# Antibody Fv mutants against ribosomal protein bS20

A glutamine at the end of a helix marks this site, with small nonpolar residues before it and a short loop after it. The target is small ribosomal subunit protein bS20 from Verrucomicrobiota. All structures and binding effects here are computed predictions, not measurements.

Target sequence: MANIRSSEKSIRKTKTRTLQNQVKKSRIRTLRKKVLAAVAQGDNALAQQCYNEFSSAADKAAKSSTIHKNTASRLKSRVASQLSKSTAAN

Starting Fv: VH: QVQLQQSGPRLVRPSQTLSLTCAISGDSGDSELEWYSWIRQSPSRGLEWLGRTSYDDDWDNEYAVSVKSRITVNPDTSRNQFTLQLNSVTPEDTALYYCARHALGYSGRLDHYWGQGTLVTVSS VL: QSALTQPASVSGSPGQSITISCTGTSSDVRGNRGVTWYQQHPDKAPKVLLYYNSKRPSGVSSRFSGSKSGNTASLTISGLQAEDQADYHCSSGHTNFGYVFGGGTKLTVL

Binder residues carry HC (heavy chain) or LC (light chain) and are numbered sequentially along each chain. Unprefixed residues, such as that glutamine, Q41, are the target's. Each mutant is ranked against the parent, the best design so far.

## 1. HC S107L, LC G93N

HC S107 grazes K85, and the LC G93 backbone hydrogen-bonds to Q41. With the parent as the baseline, the pair lowers predicted affinity and is dropped. No reliable pose emerges, and neither swap can be blamed alone.

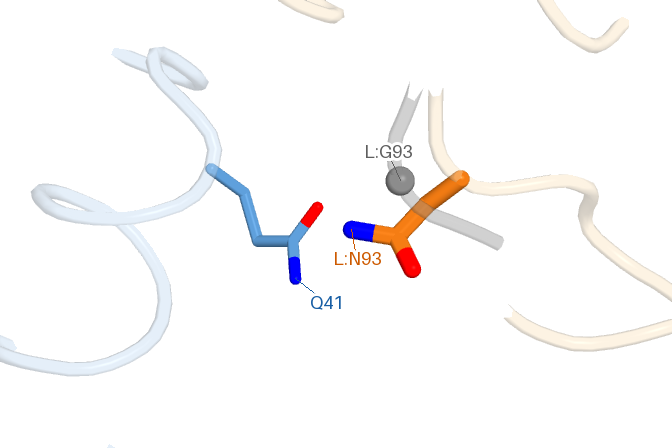
LC G93N overlaid on the parent's pose near Q41, with the old side chain gray, the new one orange and target residues blue. In every panel, a dashed line is a polar contact in that particular model; only those that persist from model to model count as bonds in the text.

## 2. HC R101Y

HC R101, in CDR-H3, has no steady target contact. With tyrosine there, the modelled complex seems more loosely bound, so arginine stays. The mutant's placement is uncertain, and contacts do not explain the loss.

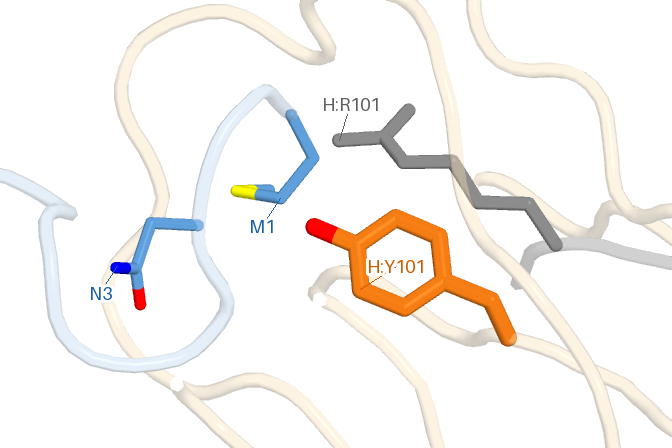
HC R101Y with target M1 and N3.

## 3. HC S28M, HC G108H, LC R33P

HC S28 has no lasting contact, HC G108 brushes Q82 and K85, and LC R33 rests against D43. This mutant gives a predicted affinity loss and is set aside. Without a dependable pose, the cause stays open.

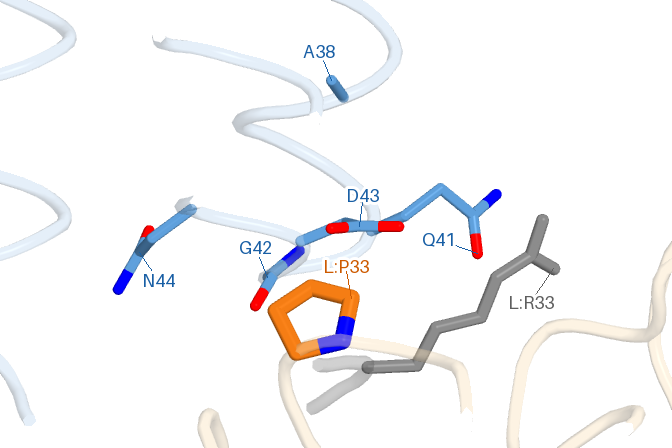
LC R33P overlaid on the parent's pose near Q41, G42, D43 and N44.

## 4. HC D57W

HC D57, in CDR-H2, forms a salt bridge with R29. The swap is predicted to hurt binding, and the parent stands. The tryptophan cannot be placed reliably; lost charge pairing or added bulk may be responsible.

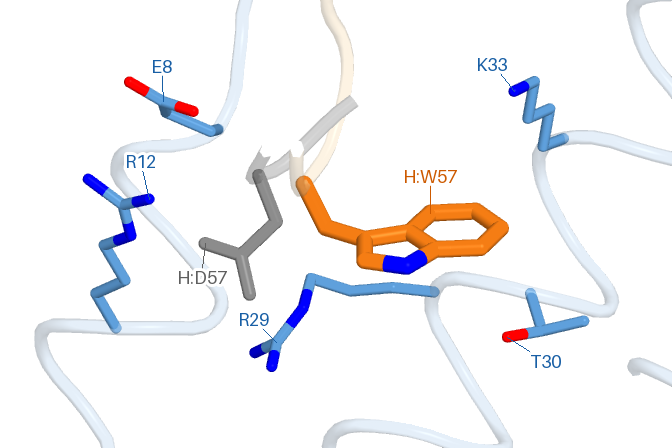
HC D57W overlaid on the parent's pose near R29, T30 and K33.

## 5. LC T95Q

LC T95, in CDR-L3, hydrogen-bonds to Q41 through its backbone. The mutant's predicted complex is likely no tighter or looser than the parent's, so threonine stays. Glutamine only skims Q41, while HC E32 gains a salt bridge with R78 and LC K55 meets A89, perhaps offsetting the lost bond.

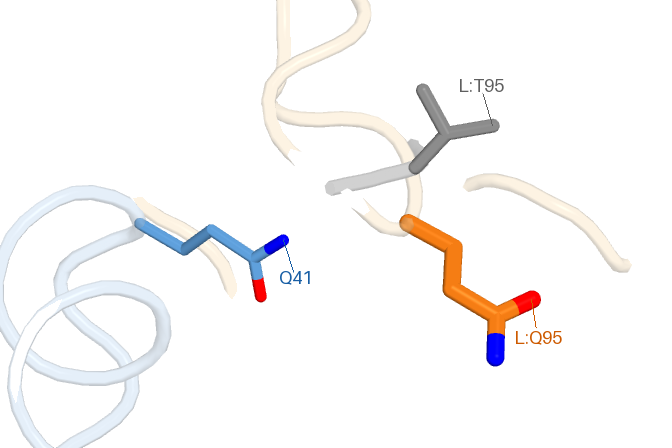
LC T95Q beside target Q41.

## 6. HC H102I

HC H102, in CDR-H3, makes no consistent contact with the target. What the swap produces is much tighter predicted binding, and this mutant becomes the parent.

Isoleucine has no steady contact either, but HC L33 and HC D60 now pack against K33, and HC W35 against L36. The effect is probably indirect: a branched, nonpolar side chain may settle the loops against the helix.

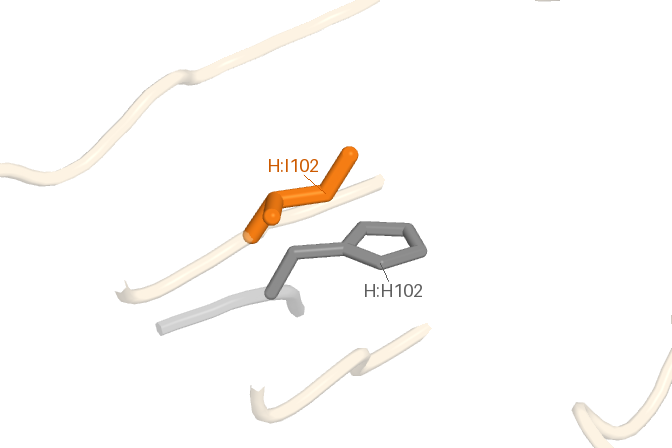
HC H102I, with no target residue close enough to draw.

## 7. HC Y55W, HC D60W, LC Y52W

HC Y55 grazes K33, which forms a salt bridge with HC D60. LC Y52 bonds to the V39 backbone and touches A40, G42 and A89. Relative to the parent, the swaps sharply lower computed affinity and are discarded.

HC W55 has no stable contact, HC W60 meets K33 without the charge pairing, and LC W52 bonds to the V39 and A40 backbones. HC D57 loses R29 and HC L33 loses K33, suggesting that the added bulk displaces the heavy chain.

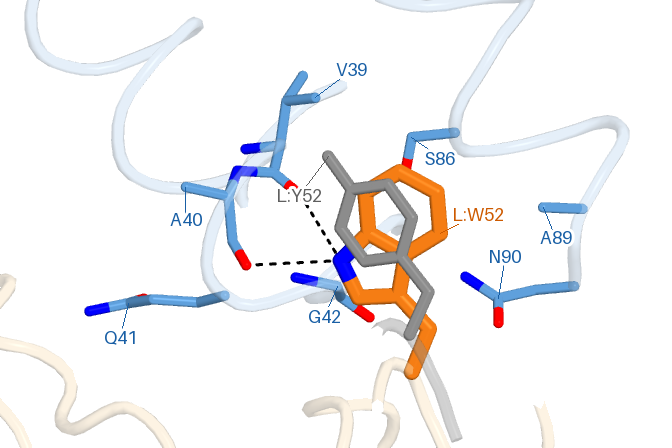
LC Y52W with target V39, A40, G42, S86 and A89.

## 8. HC L104A, LC F97S

HC L104 lies against L36 and Q82. LC F97 contacts K34, A37, A38, L46 and C50, and its backbone bonds to Q41. With both swaps, the modelled complex seems far more loosely bound, and neither is kept. No trustworthy pose results, but removing two large nonpolar side chains plausibly costs packing.

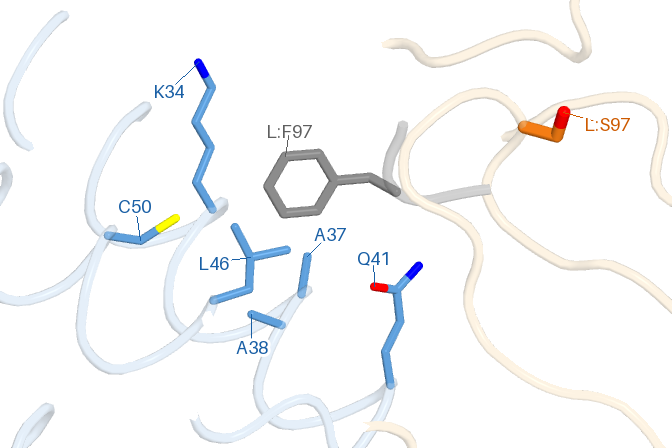
LC F97S overlaid on the parent's pose near K34, A37, A38, L46 and C50.

## 9. HC W35L, LC G34L

HC W35 covers L36, A37 and A40, while LC G34 pairs backbone to backbone with Q41. The mutant shows a predicted affinity gain, and both swaps carry forward.

HC L35 touches A37 and Q41. LC L34 bonds to the G42 backbone and packs against G42, N44 and S86. HC R52 gains a hydrogen bond to Q41, though HC D60 loses its K33 salt bridge. Better filling around the target loop may explain the gain, but neither swap is isolated.

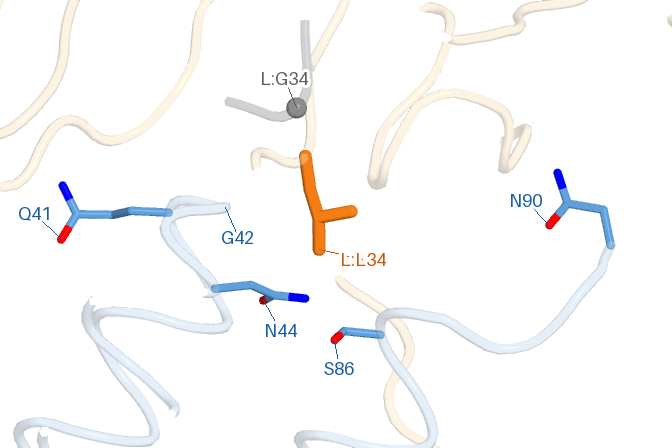
LC G34L with target Q41, G42, N44 and S86.

## 10. HC Y55Q, LC S54N, LC G93P

In this parent, HC Y55 hydrogen-bonds to the S6 backbone, LC S54 to N90, and LC G93 to the Q41 backbone. The combined change is predicted to help binding, making this the new parent.

The pose shifts. HC Q55 and LC N54 hold no steady contacts, while LC P93 sits against G42 and D43. HC L35 reaches A40, HC L104 reaches V39, and LC T95 loses its bonds to D43. New packing may outweigh the lost hydrogen bonds, with credit going to the set.

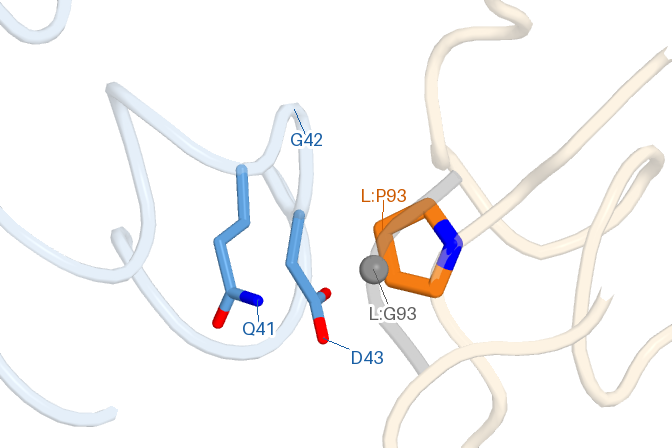
LC G93P with target Q41, G42 and D43.

## 11. LC N32H

LC N32, in CDR-L1, makes backbone bonds with N44 and A45, leans on N44 and hydrogen-bonds to N90. The histidine complex is expected to be about as tight as the parent's, which is retained. Only the backbone bonds survive, suggesting that they matter more than the side chain.

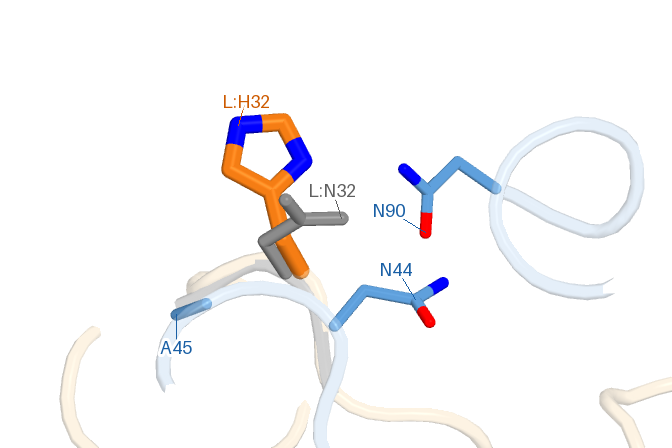
LC N32H with target N44, A45 and N90.

## 12. HC E32K, HC L104V

HC E32 forms a salt bridge with R32, bonds to Q82 and touches L36. HC L104 contacts L36, V39 and Q82. What the pair produces is far weaker predicted binding, so it is dropped.

Lysine keeps only L36, valine just brushes L36 and A40, and HC G105 loses its Q82 bond. Like charges near R32 and a shorter nonpolar reach could both contribute.

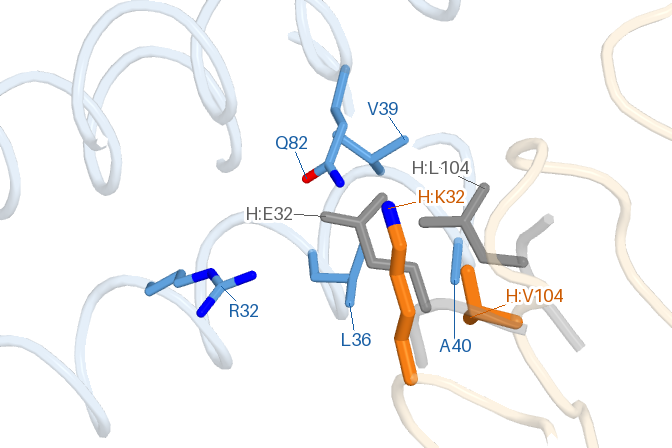
HC E32K and HC L104V with target R32, L36, V39, A40 and Q82.

## 13. HC R52D, HC Y106V, LC L34I

HC R52 bonds to Q41, and the HC Y106 backbone to K85. LC L34 spans G42, N44, S86, A89 and N90. Against the parent, these swaps lower predicted affinity and are not kept.

All three positions retain their hydrogen bonds, but LC I34 packs only against G42 and N44, and HC L35 leaves A40. Reduced packing may matter, though the charge reversal at HC 52 could too.

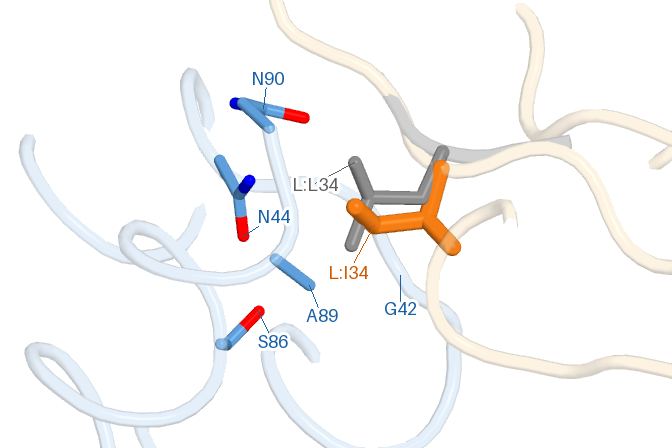
LC L34I with target G42, N44, S86, A89 and N90.

## 14. LC L34N

LC L34 bonds to the G42 backbone and bridges the loop and the target's C-terminal end. With asparagine, the modelled complex seems just as tightly bound, and leucine stays. The G42 bond persists and new hydrogen bonds reach N44 and S86, while LC Y52 loses its V39 bond. Polar contacts apparently substitute for packing here.

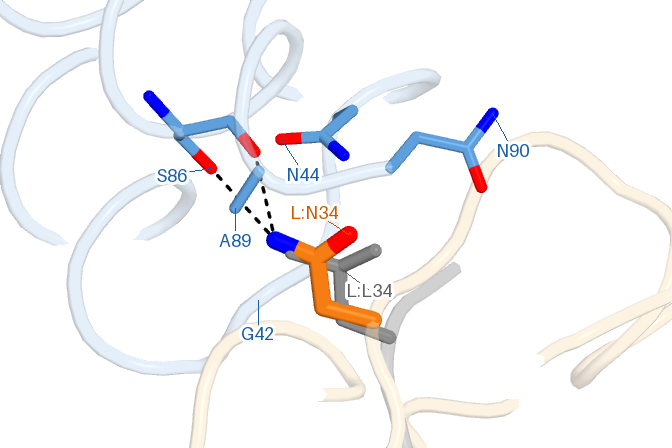
LC L34N with target G42, N44, S86, A89 and N90.

## 15. HC L104Y, LC R33M, LC P93D

HC L104 nestles against L36, V39 and Q82, LC R33 forms a salt bridge with D43, and LC P93 touches G42 and D43. The mutant gives a large predicted affinity loss and is discarded. Its pose is unresolved, but tyrosine may crowd the helix, and the light-chain swaps leave a more negative surface facing D43.

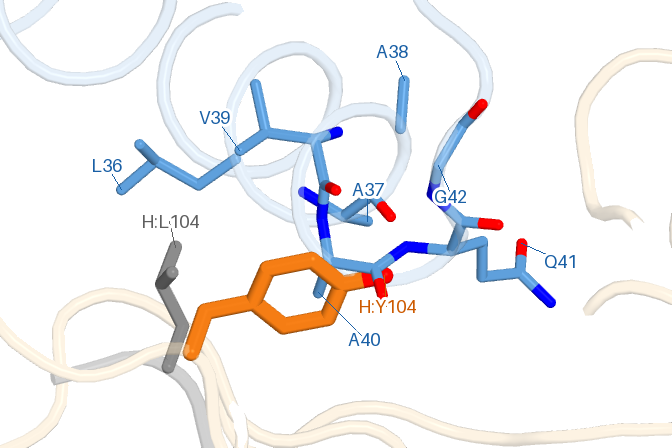
HC L104Y overlaid on the parent's pose near target L36 through G42.

## 16. HC R52V, HC G108Y, LC Y99N

HC R52 bonds to Q41, LC Y99 grazes it, and HC G108 skims Q82 and K85. The change is predicted to hurt binding, so the parent stands.

HC V52 loses the bond and LC N99 has no steady contact. HC Y108 packs against Q82 while HC L104 and HC G105 lose it, so the ring may displace more useful contacts.

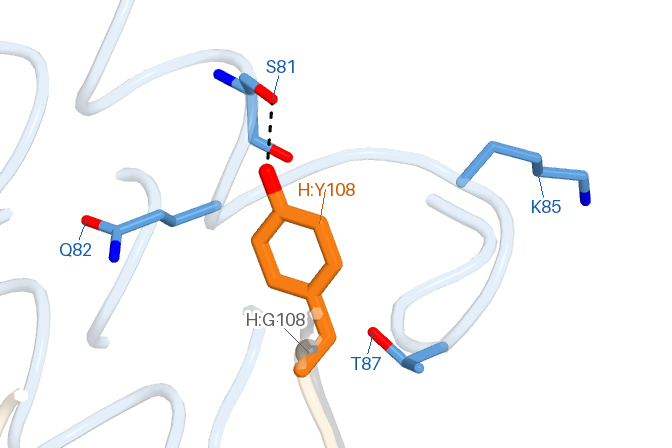
HC G108Y with target S81, Q82, K85 and T87.

## The top-ranked design

Mutant 10 ranks best, with a confidently modelled interface and predicted binding far stronger than the start's. It carries HC W35L, HC Y55Q, HC H102I, LC G34L, LC S54N and LC G93P.

Final Fv: VH: QVQLQQSGPRLVRPSQTLSLTCAISGDSGDSELELYSWIRQSPSRGLEWLGRTSQDDDWDNEYAVSVKSRITVNPDTSRNQFTLQLNSVTPEDTALYYCARIALGYSGRLDHYWGQGTLVTVSS VL: QSALTQPASVSGSPGQSITISCTGTSSDVRGNRLVTWYQQHPDKAPKVLLYYNNKRPSGVSSRFSGSKSGNTASLTISGLQAEDQADYHCSSPHTNFGYVFGGGTKLTVL

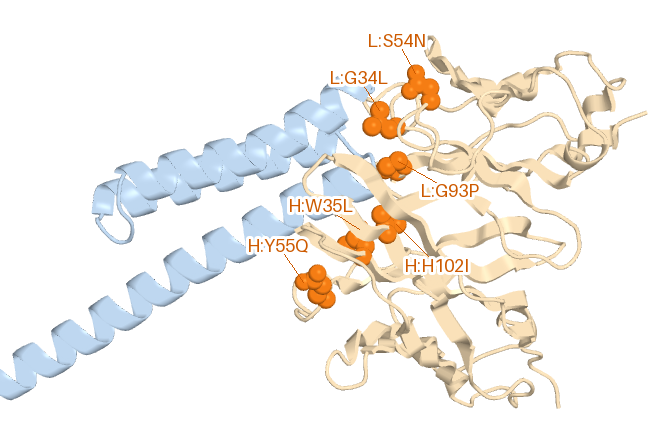
The final complex, with the target pale blue, the binder pale orange and side chains that differ from the start as orange spheres.

## What this target wants

Along the helix from K33 to Q41, the predictions favor medium-sized nonpolar side chains: leucines at HC 33, 35, 104 and 110. Isoleucine at HC 102 appears to help indirectly and is the only swap with an isolated gain.

They also favor complementary charges, with HC E32 facing R32 and LC R33 facing D43. HC R52 supplies a hydrogen bond to Q41, and LC Y52 one to the V39 backbone.

At the target loop, the favored design places proline at LC 93 and makes backbone bonds from LC 32 and LC 34. LC 32 accepts asparagine or histidine, and LC 34 leucine or asparagine. The HC G105 and HC Y106 backbones hold Q82 and K85.

The predictions disfavor HC R101Y and HC D57W, each tested alone on the starting design. With less certainty, since these swaps come in groups, they argue against resizing HC L104, removing the paired charges, or adding several tryptophans at once.